# Side-chain replacements in a minibinder against a protein adenylyltransferase

The target is a protein adenylyltransferase from Burkholderiales.

Target sequence: MSRYDADDTYCYPGTDVLRNKAEITNAEDLDTYEGELSTLRSIEILEKPIAGQFDLAHLQHVHLALFQDVYDWAGKIRTVDISRGNSRFANVRFIESAANDIFNRLARENWLKGLDANALSKRLAHYLSEINALHPFREGNGRVQRIFISQLSQSAGYQLDYSDLEQEQIYQAMELAFNGDESILANLISDRLDRNE

Starting binder sequence: ESIILKAIKKAIKKLKEELKNGEISEELLKKIKRLLRIVKVNITVQFEGHEEMYEKFKEFKKEVEEILKEFKEKKKKS

Predicted structure:
């Protein structure tokens, strides 16, 4: 089931149910199918992280790996504008150029290597917020964002563990960051970084 | 019930049995830590649209953390 407001052909006609490889047209059944298969793929990604340069292509490969069993468009940039509540995400015309700007800045920051936990938490919050504003996929953006940022953190020397957060805490922090106040998100991340062993 | 949820429940049960049999080994510790990593990642991935799985993985986290605590207590006494 789509979690975004969009006027598009990703869904079966007259429904909010996303077209999928199993041709499931019932929303609850699709949620079950997606959850089972994406959980399996998330475990595989944990055991063998997706190789990449921490750029848009890397983000797309994570999405492909996570959703390859469910959607034909897995790993592909959306072709329609999307929004959720008061959040309007990047216009499709500018997704690639906006992504290039974000990831070029990340590369100029040496992929956040050499930062202590406090400094790293602020930069991770920034890039998580920037990628969230980009929202390059029709669905699954949040899951892909969290995998990507966790992998970036690990590459920079720190394990990032969100697992003690309630959903509402991270939703509120992400919304504040979207609106320009990254401090709450940075604090949540800072409390959950541990130096790699 | 989900195939993945059933598999994790079986893994937890097996770890509990191995620990109760008095087995204090590096291999058992690695199994406990691996299962905990799997459970934690799925909590962080399954935030949206999968509430039943999210709640189950939170329950699993508590169970595996208790297994780890018990392992450390037994190792400390051995």
């Amino acid at each position: 089931m789509s979690r975004y407001d969009a006027d598009d052909t990703y869904c079966y006609p007259g429904t909010d149910v996303l077209r999928n490889k199993a041709e499931i047209t019932n929303a609850e059944d699709l949620d079950t199918y997606e959850g089972e298969l994406s959980t399996l793929r998330s475990i595989e990604i944990l055991e063998k992280p997706i190789a990449g340069q921490f750029d848009l292509a890397h983000l797309q490969h994570v999405h492909l790996a996570l959703f390859q069993d469910v959607y034909d468009w897995a790993g592909k940039i959306r072709t329609v504008d999307i929004s959720r509540g008061n959040s309007r995400f990047a216009n499709v015309r500018f997704i690639e150029s906006a992504a290039n700007d974000i990831f070029n800045r990340l590369a100029r920051e040496n992929w956040l290597k050499g930062l202590d936990a406090n400094a790293l938490s602020k930069r991770l919050a920034h890039y998580l917020s920037e990628i969230n504003a980009l929202h390059p996929f029709r669905e699954g953006n949040g899951r892909v964002q969290r995998i990507f940022i966790s992998q970036l953190s690990q590459s920079a020397g720190y394990q990032l563990d969100y697992s003690d957060l309630e959903q509402e805490q991270i939703y509120q922090a992400m919304e504040l960051a979207f609106n320009g106040d990254e401090s709450i998100l940075a604090n949540l991340i800072s409390d959950r970084l541990d130096r790699n062993e | 019930e989900s195939i993945i949820l059933k598999a994790i429940k079986k893994a937890i049960k097996k770890l509990k049995e191995e620990l109760k049999n008095g087995e204090i080994s590096e291999e058992l510790l690695k199994k406990i830590k691996r299962l905990l990593r799997i459970v934690k990642v799925n909590i962080t991935v399954q935030f949206e649209g999968h509430e039943e799985m999210y709640e189950k993985f939170k329950e699993f986290k508590k169970e595996v953390e208790e297994i780890l605590k018990e392992f450390k207590e037994k190792k400390k006494k051995s």

All structures and binding effects described here come from evaluating computed models, not from measurement.

## Step 1: isoleucine 38 to arginine, lysine 61 to glutamate

With isoleucine 38 changed to arginine and lysine 61 to glutamate, predicted binding appears greatly diminished. In the starting binder, Ile38 on helix 2 rests against target Ile43, and Lys61 on helix 3 hydrogen-bonds to target Ser163. The variant cannot be placed reliably on the target, so a penalty for putting charge against a hydrophobic surface is only a conjecture. The starting design remains the reference, the best design so far.

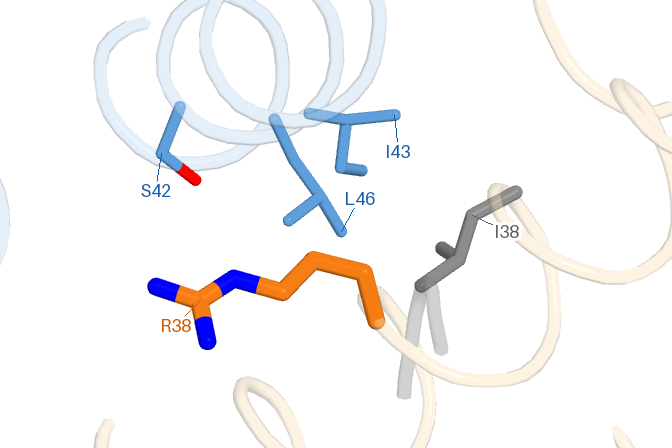
Isoleucine 38 to arginine beside target Ser42, Ile43 and Leu46, with the old side chain gray, the new one orange and target residues blue. Here and below, any dashes link polar atoms that lie close in one sampled model; the description keeps to bonds found in a majority of the models.

## Step 2: lysine 40 to glutamine, phenylalanine 47 to methionine

Modelling lysine 40 to glutamine with phenylalanine 47 to methionine suggests far better binding. Binder Gln40 still touches target Asp161 but forms no salt bridge. In the binder loop after helix 2, Phe47 lies against target Arg146, Gln167 and Ile170, whereas Met47 meets Leu165 and Gln167 and makes a backbone hydrogen bond to Arg146.

Binder Glu48 gains backbone hydrogen bonds to target Arg3 and Gln167, although binder His50 loses its bonds to target Glu34 and Arg143. A flexible methionine may let the loop settle better, but this step does not separate the replacements. Both enter the reference.

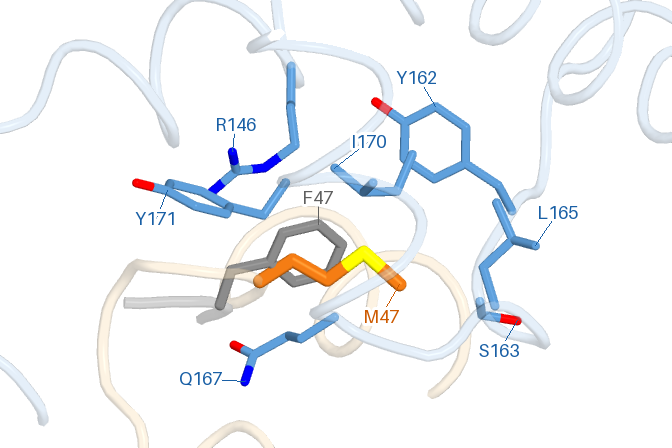
Phenylalanine 47 to methionine among target Arg146, Leu165, Gln167 and Ile170.

## Step 3: isoleucine 38 to leucine

On changing isoleucine 38 to leucine, predicted binding stays put. Both isomers cover target Ile43 and Leu46, so this hydrophobic patch seems indifferent to where the side chain branches. The reference keeps Ile38.

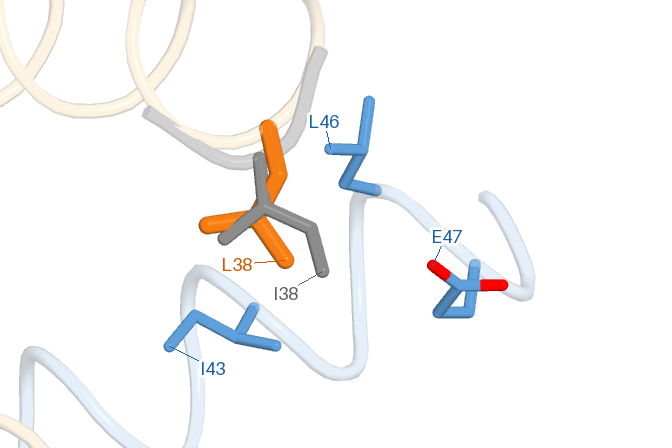
Isoleucine 38 to leucine near target Ile43, Leu46 and Glu47.

## Step 4: asparagine 42 to tyrosine

Changing asparagine 42 to tyrosine is expected to make binding no different. A hydrogen bond to target Ser42 gives way to ring packing against target Thr39 and Ile43, plausibly an even trade. The replacement is not kept.

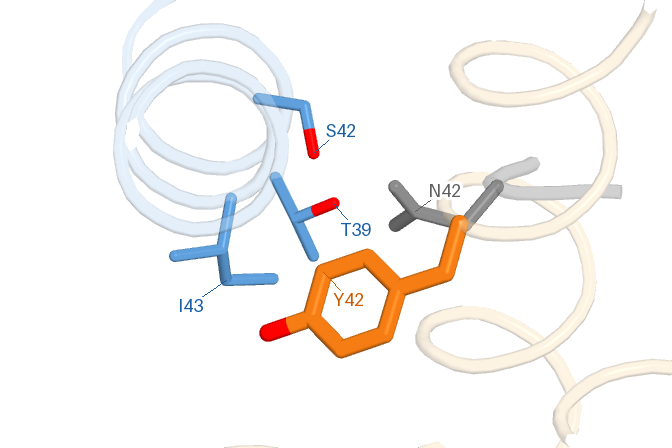
Asparagine 42 to tyrosine with target Thr39, Ser42 and Ile43.

## Step 5: isoleucine 3 to valine, isoleucine 4 to glutamate

In the presence of isoleucine 3 to valine and isoleucine 4 to glutamate, modelled binding appears diminished. Both isoleucines, at the start of helix 1, make backbone hydrogen bonds to target Glu36. These disappear, as does the bond from binder Ser2. Binder Glu4 lies against target Leu40 and Ile43, where hydrophobic surroundings and a nearby acid probably suit a carboxylate poorly. The reference stands.

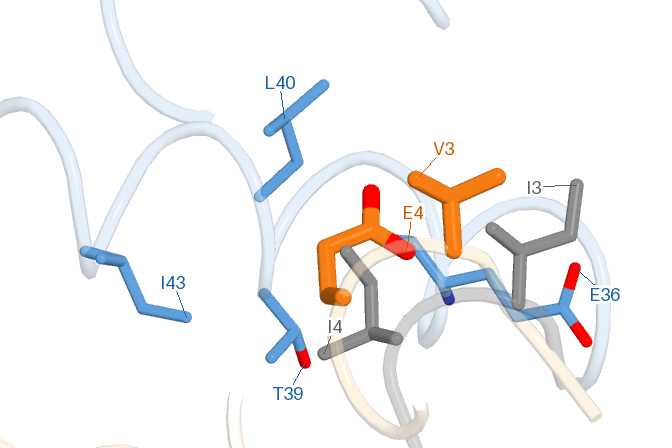
Isoleucine 4 to glutamate and isoleucine 3 to valine near target Glu36, Leu40 and Ile43.

## Step 6: isoleucine 43 to alanine, lysine 61 to glutamine

Modelling the binder's isoleucine 43 to alanine with lysine 61 to glutamine suggests poorer binding. Alanine loses the isoleucine's contact with target Ser163, while binder Gln61 preserves the hydrogen bond to that serine. Binder Lys58 exchanges its salt bridge with target Glu166 for a bond to the Ser163 backbone. Lost packing or lost charge pairing could be responsible, and neither replacement is retained.

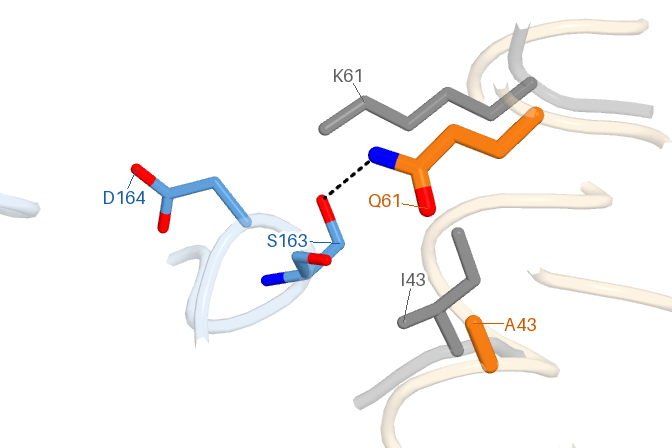
Lysine 61 to glutamine and isoleucine 43 to alanine beside target Ser163 and Asp164.

## Step 7: isoleucine 3 to arginine, glutamine 40 to histidine

With isoleucine 3 to arginine and glutamine 40 to histidine, predicted binding goes down. Binder Arg3 keeps the backbone bond to target Glu36, and binder His40 adds a hydrogen bond to target Asp161 and contact with Ser163. Binder Lys61 loses its bond to that serine, but the contacts do not clearly explain the decline. The reference is unchanged.

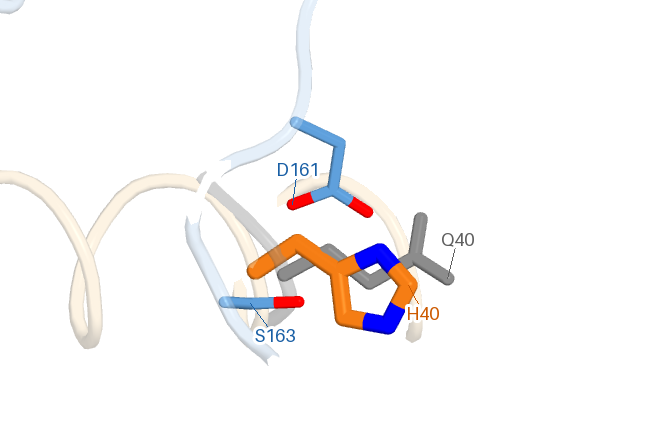
Glutamine 40 to histidine with target Asp161 and Ser163.

## Step 8: isoleucine 3 to proline, histidine 50 to asparagine

Introducing isoleucine 3 to proline and histidine 50 to asparagine is expected to make binding tighter. Proline, which lacks a backbone NH but often suits a helix's first turn, leans on target Glu36 instead of bonding to it. Binder Asn50 retains the histidine's hydrogen bonding to target Asp31 and its contact with Gly35, using a smaller side chain. The contacts give no clear cause for the gain. Both replacements are carried forward.

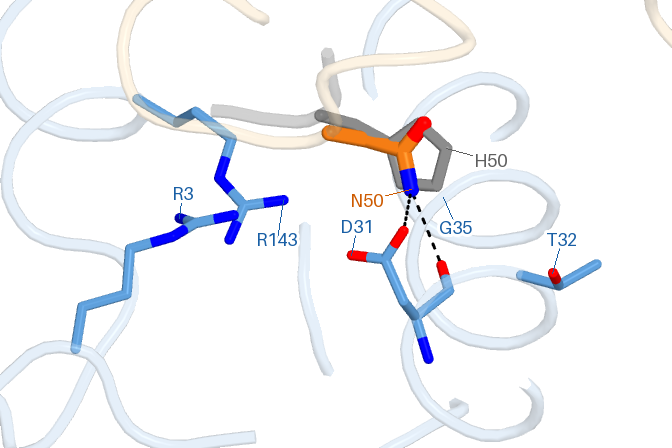
Histidine 50 to asparagine near target Asp31, Thr32 and Gly35.

## Step 9: valine 41 to phenylalanine

With valine 41 changed to phenylalanine, computed binding appears enhanced. From helix 2, valine reaches only target Leu46, whereas the ring spans target Ser42, Leu46 and Ile147. Binder Gln46 also gains hydrogen bonds to target Ser38 and Arg143. The larger side chain probably fills a mostly hydrophobic space that valine leaves open. Phe41 joins the reference.

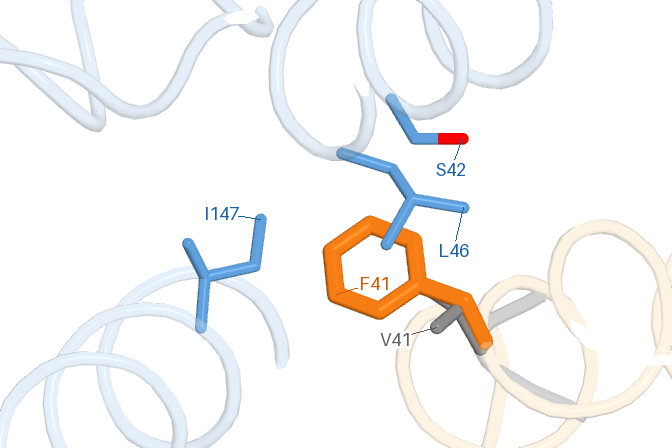
Valine 41 to phenylalanine against target Ser42, Leu46 and Ile147.

## Step 10: proline 3 to isoleucine, glutamine 40 to lysine

Modelling proline 3 to isoleucine with glutamine 40 to lysine suggests essentially unchanged binding. These reversions restore the backbone bond to target Glu36 and the salt bridge with target Asp161. Their neutrality points indirectly to binder Met47 and Asn50 as the useful changes in steps 2 and 8. The reference keeps Pro3 and Gln40.

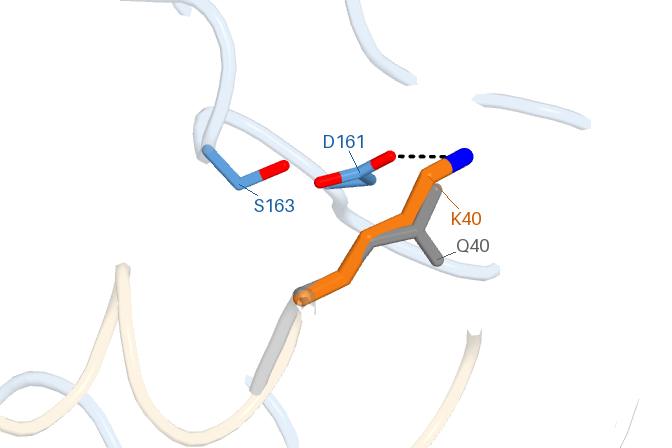
Glutamine 40 to lysine beside target Asp161 and Ser163.

## Step 11: tyrosine 54 to lysine

On changing tyrosine 54 to lysine, predicted binding goes down. The tyrosine, on helix 3, lies against target Gln167 and hydrogen-bonds to its backbone, while lysine only grazes it. Binder Met47 and Glu48 also lose backbone bonds to target Arg146 and Gln167, respectively, suggesting that the ring braces the loop. Tyr54 stays.

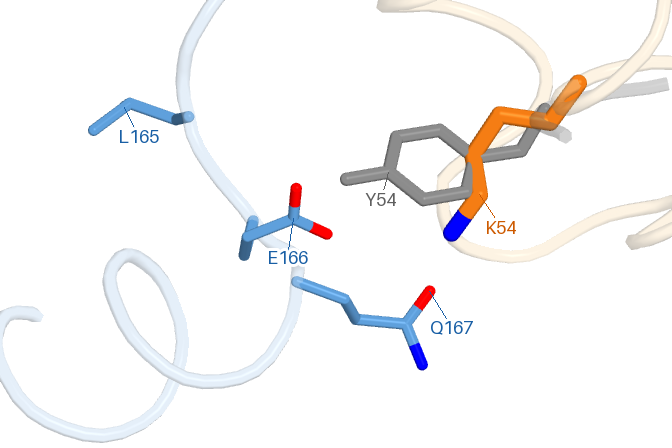
Tyrosine 54 to lysine near target Leu165, Glu166 and Gln167.

## Step 12: isoleucine 4 to valine, methionine 47 to proline

Introducing isoleucine 4 to valine and methionine 47 to proline is expected to make binding much weaker. Binder Val4 holds on to target Glu36 but trades Thr39 and Ile43 for Leu40. Binder Pro47 touches target Arg143, giving up the backbone bond to Arg146 and the packing against Tyr162, Leu165 and Gln167. Binder Val45 and Gln46 lose hydrogen bonds too, so proline may distort the loop, though its effect is not isolated. Both replacements are discarded.

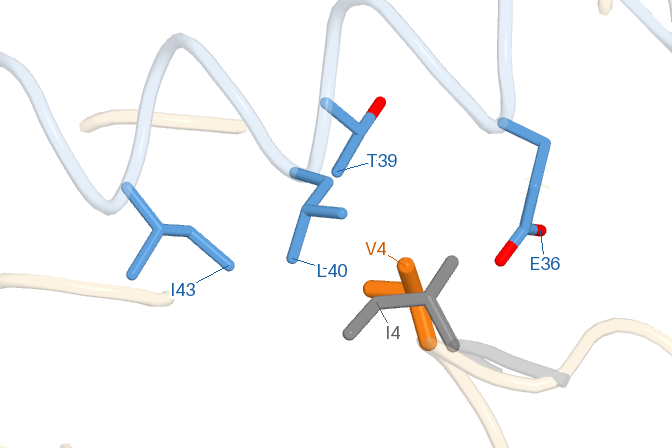
Isoleucine 4 to valine with target Glu36, Thr39, Leu40 and Ile43.

## Step 13: threonine 44 to serine, methionine 47 to aspartate

In the presence of threonine 44 to serine and methionine 47 to aspartate, modelled binding appears unaffected. Binder Ser44 keeps the backbone bond to target Arg146 and adds hydrogen bonds to Asp161 and the backbone of Tyr162 and Ser163. Binder Asp47 leaves the methionine's site to bond with target Tyr171 and the Gly142 backbone. New polar contacts may offset the lost packing. The reference stands.

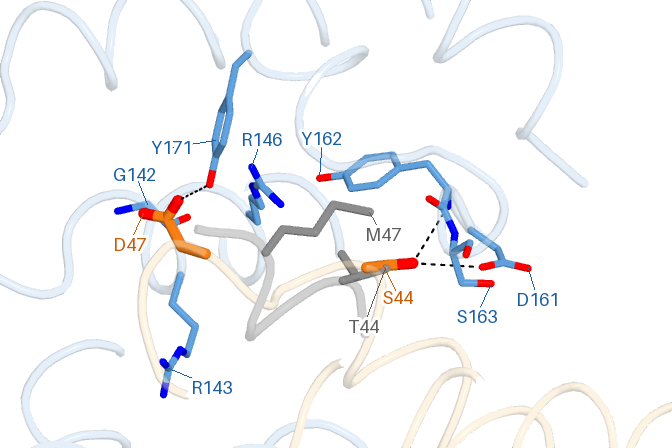
Methionine 47 to aspartate and threonine 44 to serine among target Gly142, Arg146, Asp161, Tyr162 and Tyr171.

## Step 14: valine 45 to glutamate, glutamate 48 to leucine

Modelling valine 45 to glutamate with glutamate 48 to leucine suggests far poorer binding. Binder Glu45 pairs with target Arg146 but loses the valine's packing against Ser42 and Ile147. Binder Leu48 merely touches target Gln167, forfeiting the salt bridge to Arg84, contact with Tyr171 and backbone bonds to Arg3 and Gln167. Burying a charge and removing an established ion pair could each be costly. Neither replacement is kept.

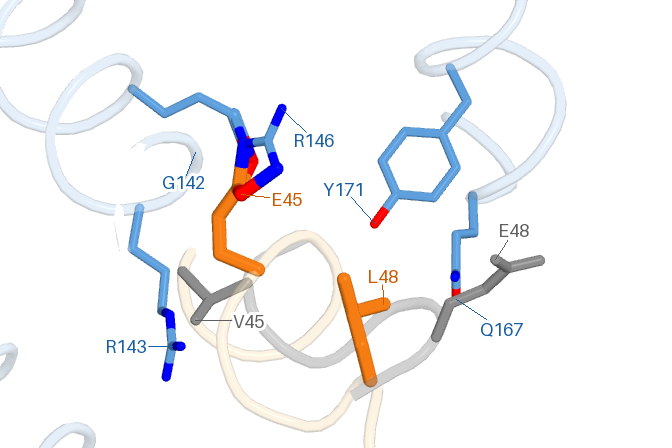
Glutamate 48 to leucine and valine 45 to glutamate near target Arg143, Arg146, Gln167 and Tyr171, with the old binder laid onto the new pose.

## Step 15: glutamine 40 to lysine

With glutamine 40 to lysine alone, predicted binding stays put. Both residues touch target Ser163, and lysine turns simple contact with target Asp161 into a salt bridge, whose benefit may be cancelled by the cost of shedding water. Gln40 remains.

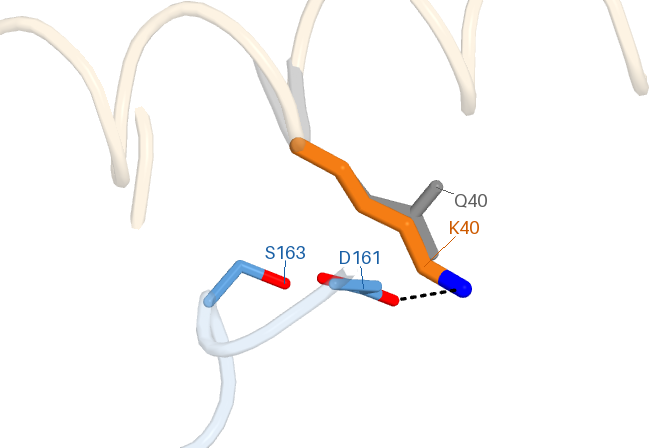
Glutamine 40 to lysine with target Asp161 and Ser163.

## Step 16: arginine 34 to lysine, lysine 58 to aspartate

Changing arginine 34 to lysine and lysine 58 to aspartate is expected to make little difference to binding. Their respective salt bridges with target Glu47 and Glu166 are lost, which suggests that these pairs contribute little. The reference is retained.

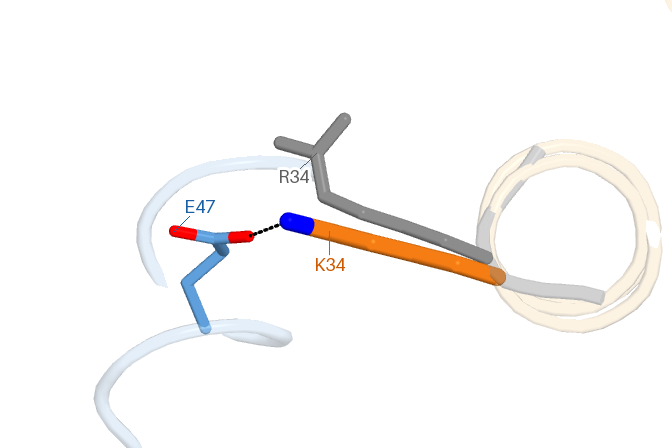
Arginine 34 to lysine beside target Glu47.

## The final design and what the target favors

The best design is the reference from step 9, predicted to bind far better than the start, with a confidently modelled interface. It carries Pro3, Gln40, Phe41, Met47 and Asn50.

Final binder sequence: ESPILKAIKKAIKKLKEELKNGEISEELLKKIKRLLRIVQFNITVQMEGNEEMYEKFKEFKKEVEEILKEFKEKKKKS

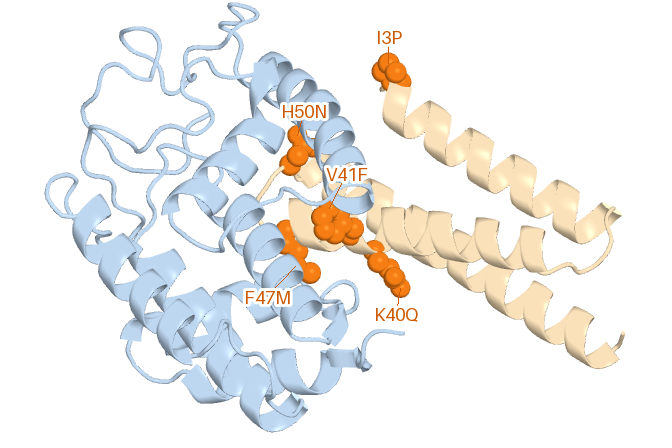
The final complex, with the target pale blue, the binder pale orange and side chains that differ from the start as orange spheres.

The predictions favor a hydrophobic face on binder helix 2 against target Ile43, Leu46 and Ile147: isoleucine or leucine at 38, phenylalanine at 41 and probably valine at 45. They also favor a binder loop that hydrogen-bonds through its backbone to target Arg146 and Gln167, supported by binder Tyr54. Methionine at 47, glutamate at 48 and asparagine at 50 suit this loop, although aspartate at 47 is tolerated alongside serine at 44. Of these preferences, those at 41 and 54 are the clearest, because single replacements shift the predicted binding.

Salt bridges from binder positions 34, 40 and 58 appear optional. The predictions disfavor lysine at 54 and, on the evidence of paired replacements only, charge at 4, 38 or 45, alanine at 43, proline at 47, leucine at 48 and loss of the lysine at 61.